# Editing a nanobody against a DUF448 domain protein

The target was a DUF448 domain-containing protein from an Actinomycetes bacterium, possibly just one domain of it. The site combined parts of its helices, strands and loops with its C-terminal tail.

Target sequence: MRTCIGCREREESPGLLRVALEGDRIVPDIHRRIPGRGAWIHVRAACEQAATRKRAWGRALRQQGSPDASAVQEFLSARV

Starting nanobody: QVQLVESGGGLVQTGDSLRLSCAASGRTEGIVKMGWFRQAPGKERELVAAIIMVGDRKYYADFAKGRFTISRDNAKNMLYLRMSSLKPEDTAVYYCAAKELRITGGGYKVSHYWGQGTQVTVSS

The predicted pose of the binder on its target:
């Protein structure tokens, strides 16, 4: 069980995307291979938007400010 | 590089079912989304269905809902489209597509891969 950092609901981890830091950027970790602290989020835009509005990325990943989440946002895009 | 090869198209009758397959090969680890598109003569290519590589979340075009099912076999790197209750208006070339997201030093790069397509023809 993991908590989505967007909506704060608990869910089994196969239903969530793991994200992690590479430098000051948040990247999707589809294969769960990136070492270090990670966070978990539903694969939907509303949860990404909520995490950004609440500045949850920095707190969950122990990085100050608003790290660049653009790769995660692209992952969650409805576009092909 | 990612290569996509479709199979399973053909000529069928109204009301029939058909299963399309797409084999993915090459560097598939960066693929984040796969889907099926179709293009009928004189029309623009349109989305049929897509699947995200985390949690198997699926999307369907309105015309496909209730009739088509997208699925995948991750171990075999296969994507499927089961089409049922086929109609003449489903006649088109069907394409497998994949979206790759690669993390770079300065950001990310998106690449799109397409198969050559498989013809589906539904007669009255």
């Amino acid at each position: 069980m993991r908590t989505c950092i967007g909506c704060r609901e608990r869910e089994e981890s196969p239903g969530l995307l793991r994200v992690a830091l590479e430098g000051d950027r948040i990247v999707p970790d589809i294969h769960r291979r990136i070492p270090g602290r990670g966070a978990w989020i539903h694969v939907r835009a509303a949860c990404e938007q909520a995490a950004t509005r609440k500045r949850a990325w920095g707190r969950a990943l122990r990085q100050q400010g608003s790290p660049d989440a653009s790769a995660v946002q692209e992952f969650l895009s409805a576009r092909v | 590089q990612v290569q996509l090869v479709e199979s399973g198209g053909g000529l069928v009758q109204t009301g029939d079912s058909l299963r399309l397959s797409c084999a993915a090969s090459g560097r598939t680890e960066g693929i984040v989304k796969m889907g099926w598109f179709r293009q009928a003569p004189g029309k623009e290519r349109e989305l049929v269905a897509a699947i995200i590589m985390v949690g198997d979340r699926k999307y369907y075009a309105d015309f496909a809902k209730g009739r088509f099912t997208i699925s995948r076999d991750n171990a075999k790197n296969m994507l499927y489209l089961r089409m049922s209750s086929l109609k003449p208006e489903d006649t088109a070339v069907y394409y497998c597509a994949a979206k790759e997201l690669r993390i770079t030093g300065g950001g990310y790069k998106v690449s799109h891969y397409w198969g050559q397509g498989t013809q589906v023809t539904v007669s009255s």

All structures and binding changes here were computed, not observed in experiments. Numbering runs sequentially along each chain, with no antibody scheme, and residues belong to the binder unless marked as the target's.

Initially, CDR1 reached target His31, Phe75 and the tail, CDR2 lay around target Val43, and CDR3 spanned target Arg25 and the helix carrying Glu74. Each round applied script-chosen edits to the baseline, meaning the best design so far.

## Round 1: K33Q+R57I+K99V

Per the model, K33Q+R57I+K99V probably boosted affinity, and it became the baseline. In CDR1, Lys33 had hydrogen-bonded to the backbone of target Ser77 and Arg79, whereas Gln33 bonded to that of target Ala78 and Val80. In CDR2, Ile57 rested against target Val43, replacing arginine's hydrogen bond there and its contact with target Arg44. In CDR3, Val99 kept target Val80 but gave up lysine's salt bridge and other contacts with target Glu74. Tyr59 also picked up target Arg79.

Shedding positive charge may have suited this arginine-rich target, though no edit was isolated.

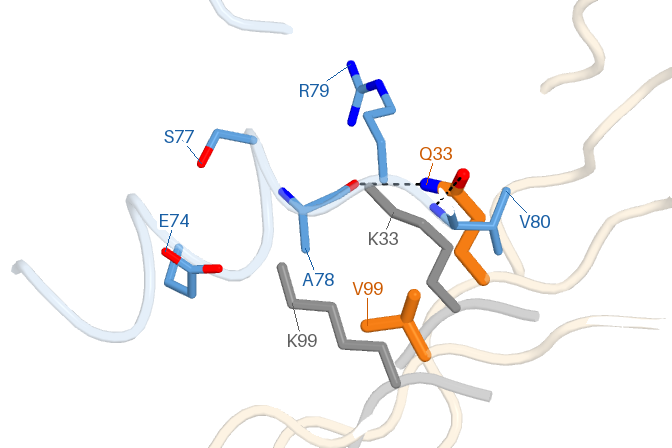
K33Q and K99V near target Glu74 and Ser77 to Val80, with old side chains gray, new ones orange and target residues blue. These views use one predicted model apiece and draw its polar contacts as dashes; only those that persist from model to model count as bonds in the text.

## Round 2: E29L+G55Y

For E29L+G55Y, expected binding was far weaker than the baseline's. Glu29 in CDR1 had contacted target His31 and formed a salt bridge with target Arg33, while Gly55 in CDR2 had shared a backbone hydrogen bond with target Pro14. The variant could not be placed reliably, so this round alone could not separate lost charge from added bulk.

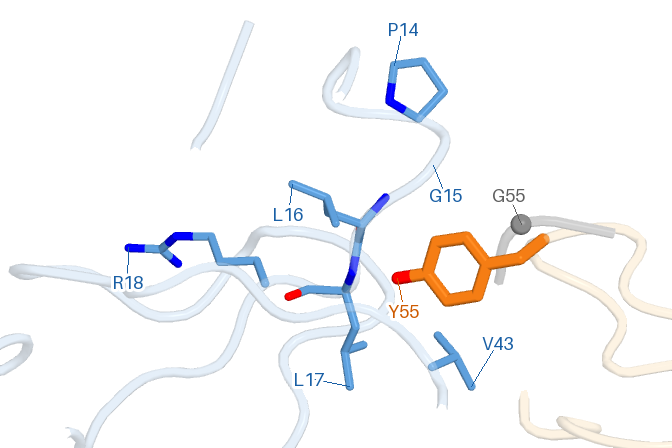
G55Y beside target Pro14 to Arg18 and Val43.

## Round 3: Q33V

Put simply, Q33V was predicted to make the binder stick far less tightly. No trustworthy complex emerged. Gln33 had hydrogen-bonded to the backbone of target Ala78 and Val80, and valine, short and nonpolar, presumably could not stand in for that amide.

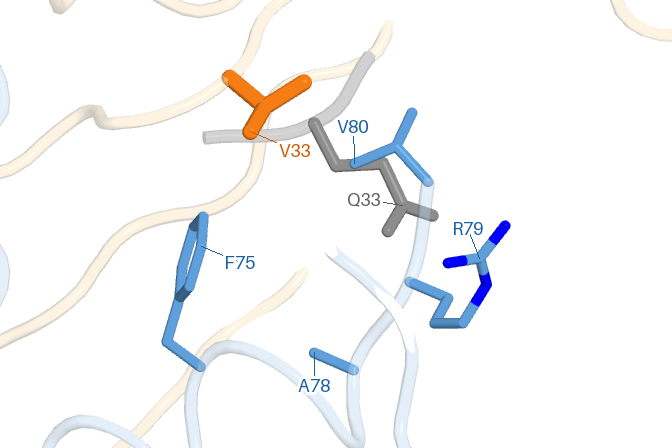
Q33V with target Phe75, Ala78, Arg79 and Val80.

## Round 4: E29L

E29L alone seemed to do little to predicted binding, so the baseline stayed. Leu29 kept the backbone hydrogen bond and packing with target His31 but lost the salt bridge to target Arg33. That bridge was apparently dispensable, which pointed to G55Y as the likelier problem in round 2.

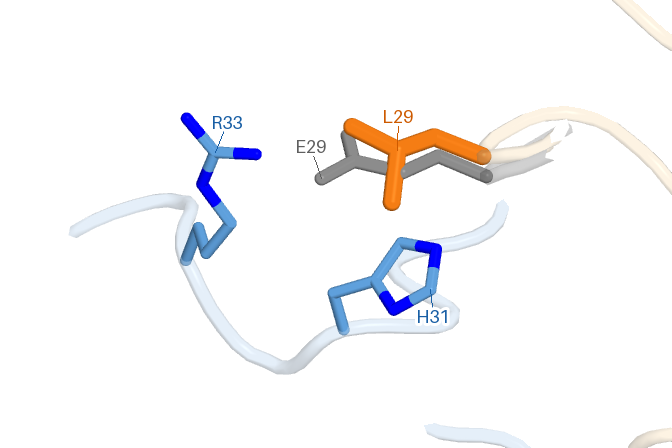
E29L next to target His31 and Arg33.

## Round 5: G107W

G107W may have rendered the binder less potent than the baseline in modelled binding. Gly107 in CDR3 had bonded through its backbone to target Arg25, and the variant's position was uncertain. Tryptophan perhaps crowded the loop or restricted a shape that glycine allowed.

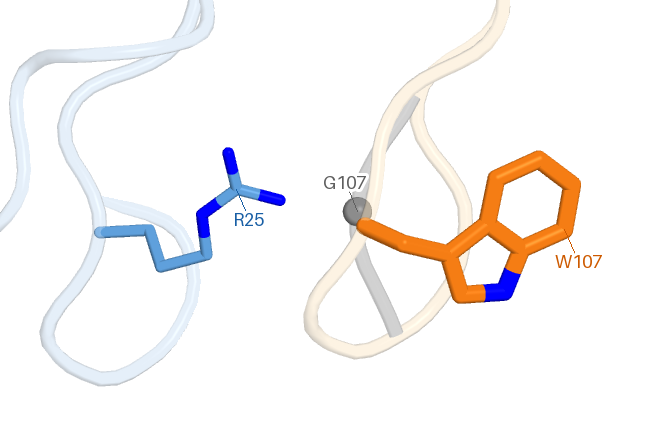
G107W beside target Arg25.

## Round 6: L101F

According to the model, L101F probably raised affinity, and it was carried forward. Leu101 in CDR3 had lain against target Glu74 and Phe75. Phe101 kept both and also reached target Pro28 and Ala71, suggesting that the larger ring better filled a mostly nonpolar space between strand and helix. The gain came despite Glu29 losing its salt bridge and Val54 losing target Phe75.

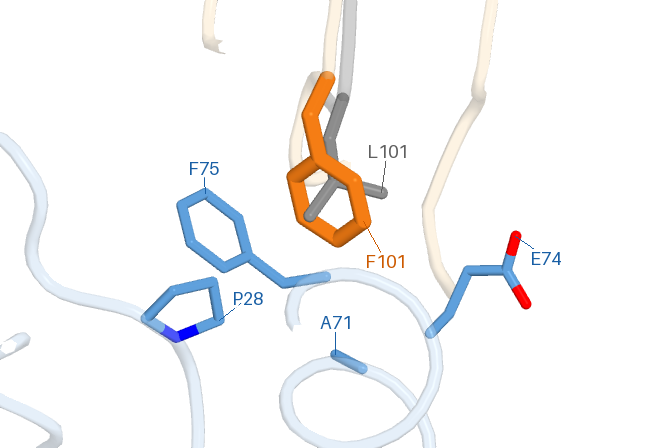
L101F among target Pro28, Ala71, Glu74 and Phe75.

## Round 7: G35D+G55A+Y59I

The G35D+G55A+Y59I variant was expected to bind far more weakly than the baseline. Previously, Gly35 in CDR1 had grazed target Val80, Gly55 had bonded to target Pro14, and Tyr59 in CDR2 had leaned on target Arg79. With no dependable structure, either glycine replacement or the missing ring could have been responsible.

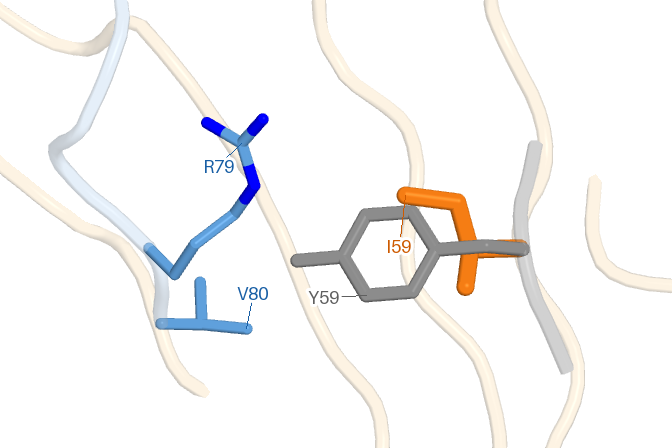
Y59I near target Arg79 and Val80, with the variant laid onto the earlier design's pose.

## Round 8: G35R

In short, G35R made the modelled binder stick much less tightly. Gly35 had sat just within reach of target Val80, and the variant found no convincing placement. A long, charged side chain may have occupied room needed by the target's tail, or disturbed the nanobody's own packing.

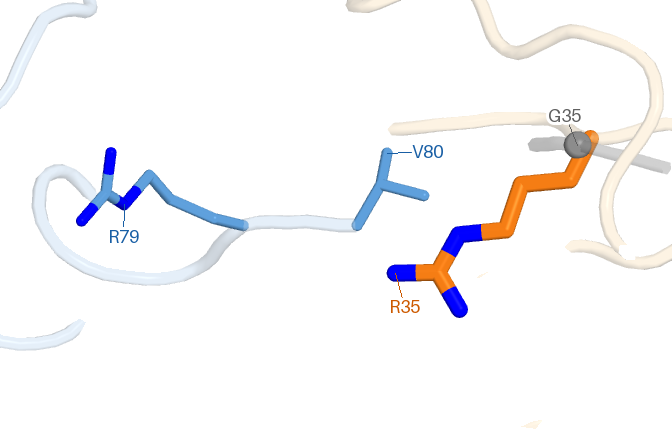
G35R by target Arg79 and Val80.

## Round 9: M34N

M34N appeared to make no real difference to computed binding and was not kept. Both methionine and asparagine at this CDR1 position only brushed target Val80, consistent with a minor role at the interface.

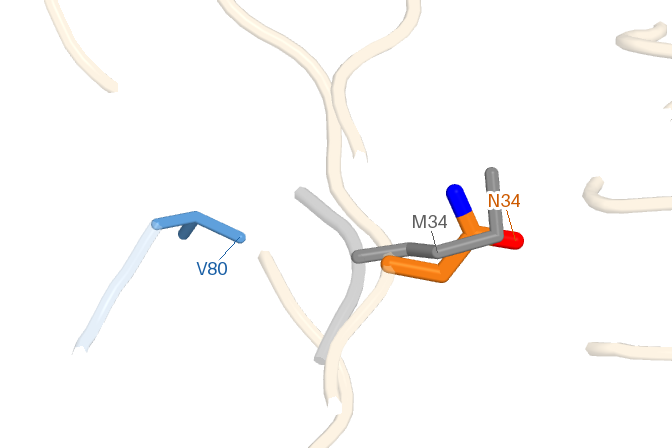
M34N near target Val80.

## Round 10: I52F

I52F may have left the binder less potent, with predicted binding below the baseline's. In CDR2, Phe52 retained isoleucine's contact with target Val43 and added target Arg79. Meanwhile Gln33 gained packing against target Val80 but lost its hydrogen bond to target Ala78. The ring possibly nudged the tail out of a better arrangement.

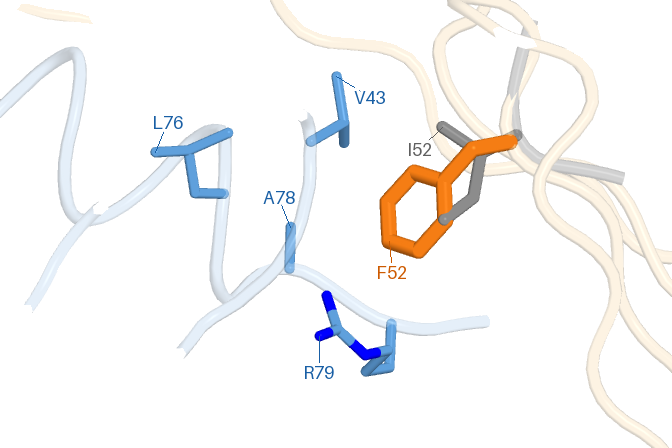
I52F with target Val43, Leu76, Ala78 and Arg79.

## Round 11: G35L+Y108F

Per the model, G35L+Y108F probably lowered affinity sharply. In CDR3, Phe108 touched target Ser70, Ala71 and Glu74 just as tyrosine had. Leu35 now pressed against target Val80, but Gln33 lost its hydrogen bond to that residue and its contact with target Arg79, and Val99 lost target Val80. Crowding of the tail would fit round 8, although a cost from removing the tyrosine hydroxyl was not excluded.

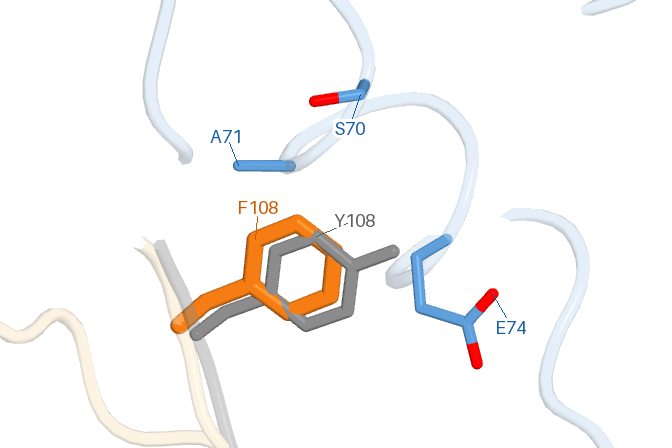
Y108F against target Ser70, Ala71 and Glu74.

## Round 12: Q33A+V54I+G106R

For Q33A+V54I+G106R, binding was expected to be weaker than the baseline's. Ile54 in CDR2 added target Phe75, and Arg106 in CDR3 made a backbone hydrogen bond to target Arg25, which glycine had only skimmed. However, Ala33 lost glutamine's hydrogen bonds to the tail, and Ile103 lost target Val27. Given round 3, Q33A was the leading suspect.

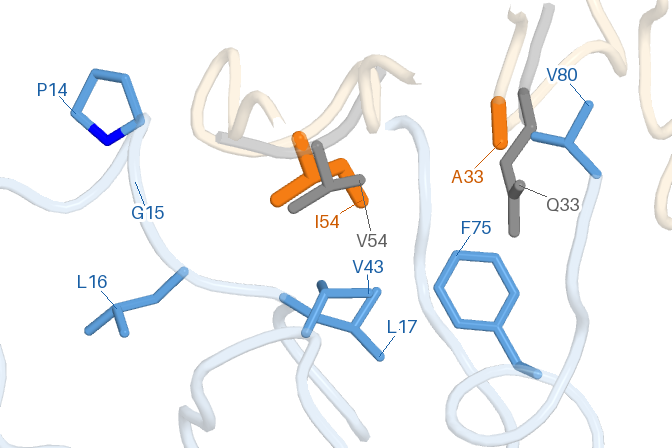
V54I and Q33A with target Pro14 to Leu17, Val43, Phe75 and Val80.

## Round 13: G30D+V54I

Simply put, G30D+V54I was predicted to tighten binding, and it became the baseline. Gly30 in CDR1 had lacked a steady partner, whereas Asp30 hydrogen-bonded to target His31. Ile54 kept valine's contacts with target Leu16, Leu17 and Val43, and extended to target Phe75.

The new polar contact, fuller hydrophobic packing, or both apparently outweighed the loss of backbone hydrogen bonds from Glu29 to target His31 and from Gly55 to target Pro14.

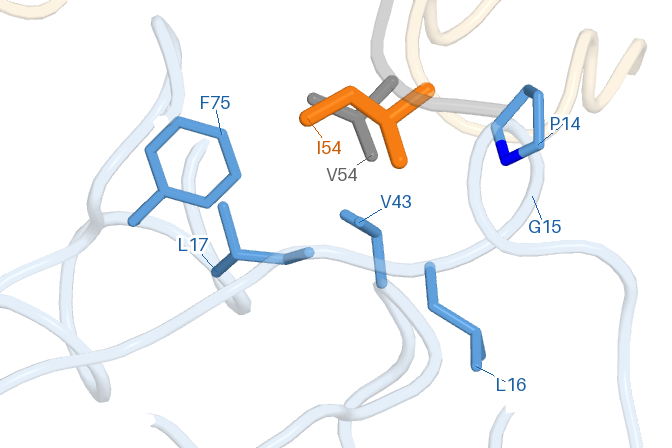
V54I among target Pro14 to Leu17, Val43 and Phe75.

## Round 14: I52T

I52T seemed neither to help nor to hurt predicted binding, leaving the baseline in place. Threonine, branched like isoleucine but smaller, still met target Val43. Gln33 and Ala97 gained contact with target Val80, while Ile54 lost target Phe75 and Val110 lost target Glu74, shifts that may have cancelled out.

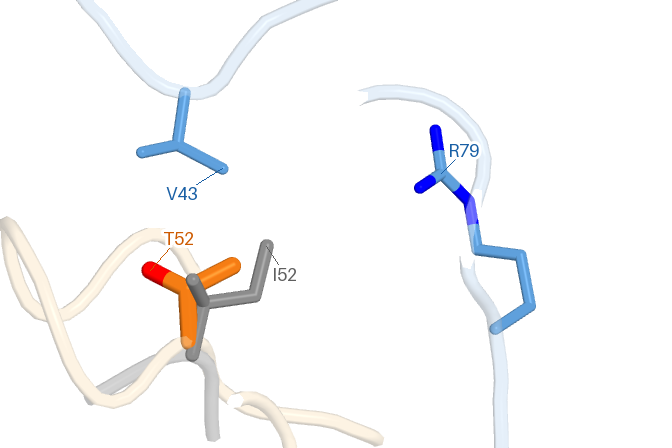
I52T near target Val43 and Arg79.

## Round 15: G105R

G105R may have left the binder about equally potent in modelled binding, and it was not adopted. Gly105 in CDR3 had scarcely reached target Arg25, and Arg105 made no lasting contact, so its side chain probably faced solvent.

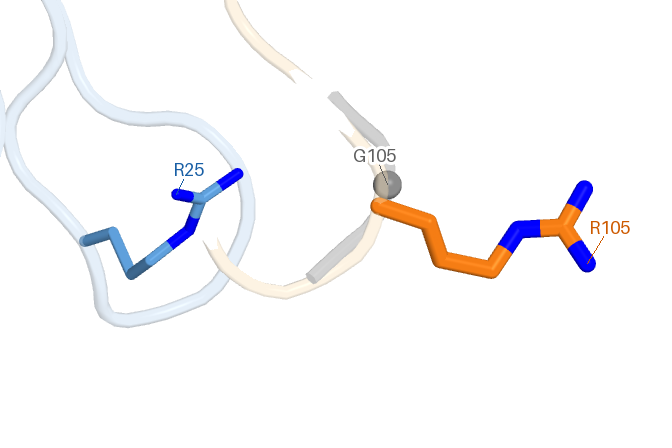
G105R with target Arg25.

## Round 16: E29D+I52T+I103V

By the model's estimate, E29D+I52T+I103V probably left affinity about unchanged, and the baseline stood. Asp29 and Thr52 kept only faint contact with target His31 and Val43, respectively, while Val103 in CDR3 preserved packing against target Val27 and Pro28. As in round 14, added contacts with the tail may have offset Ile54 losing target Phe75.

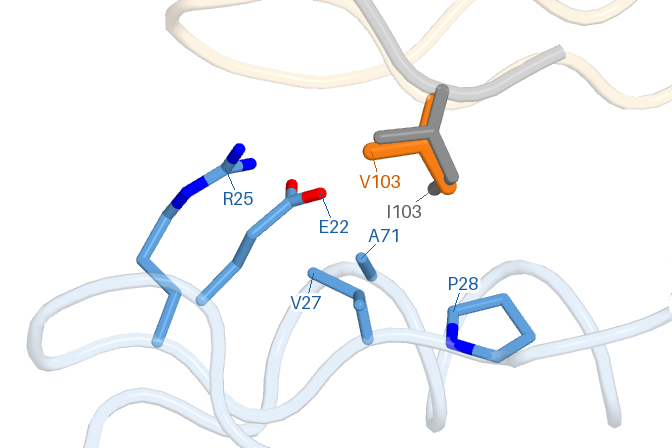
I103V with target Glu22, Arg25, Val27, Pro28 and Ala71.

## Round 17: G55S+H112Y

With G55S+H112Y, expected binding fell far below the baseline's. Ser55 settled against target Gly15, which glycine had hardly touched, and Tyr112 in CDR3 only brushed the tail, much as histidine had. Neighboring Ile54 lost target Leu16 and Phe75. A side chain at position 55 may therefore have shifted CDR2, but neither edit was tested alone.

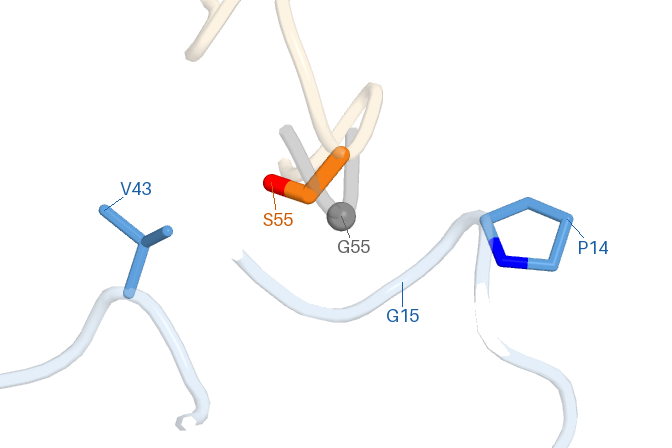
G55S beside target Pro14, Gly15 and Val43.

## Round 18: V32I+I103V

In plain terms, V32I+I103V made the binder stick more tightly in the prediction, and both edits were kept. Ile32 in CDR1 lay against target Phe75, and Val103 against target Val27 and Pro28, just as their predecessors had. The unchanged partners did not explain the gain. A snugger fit at position 32 was plausible, since I103V had appeared in a neutral combination, but remained unproven.

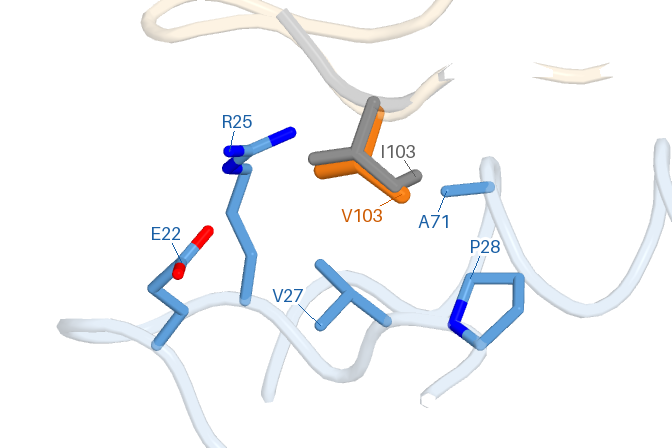
I103V near target Glu22, Arg25, Val27, Pro28 and Ala71.

## The resulting design

The best design carried G30D+V32I+K33Q+V54I+R57I+K99V+L101F+I103V. It was predicted to bind far better than the start, with moderate confidence in its modelled interface.

Final sequence: QVQLVESGGGLVQTGDSLRLSCAASGRTEDIIQMGWFRQAPGKERELVAAIIMIGDIKYYADFAKGRFTISRDNAKNMLYLRMSSLKPEDTAVYYCAAVEFRVTGGGYKVSHYWGQGTQVTVSS

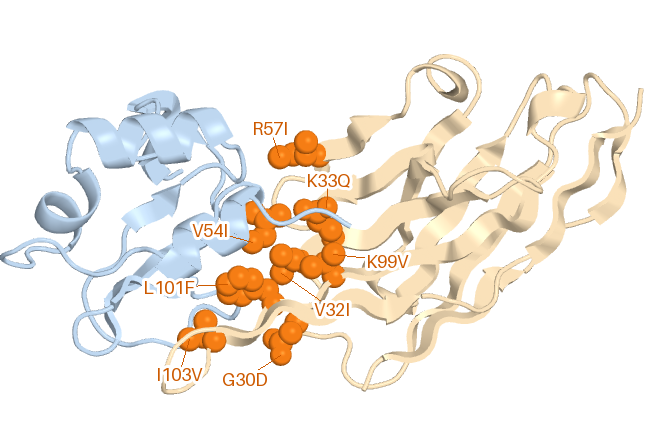
The whole final complex, with the target pale blue, the binder pale orange and side chains that differ from the start as orange spheres.

## What this target wants from a binder

The predictions favored hydrophobic packing around target Phe75. The clearest evidence was for an aromatic ring at binder position 101, spanning target Pro28 and the helix. Isoleucines at 32 and 54 joined that patch in improved combinations, and a branched nonpolar residue at 103 covered target Val27 and Pro28.

At the target's tail, they favored glutamine at 33 for hydrogen bonds to the backbone, with Phe37, Tyr59 and Val99 packed around target Arg79 and Val80. Elsewhere, Asp30 bonded to target His31 and the CDR3 backbone held target Arg25. The starting salt bridges appeared unnecessary.

The predictions argued against short nonpolar residues at 33, phenylalanine at 52 and tryptophan at 107. They also favored keeping glycine at 35 and 55. Every variant replacing either fared far worse, although position 55 was only changed alongside other edits.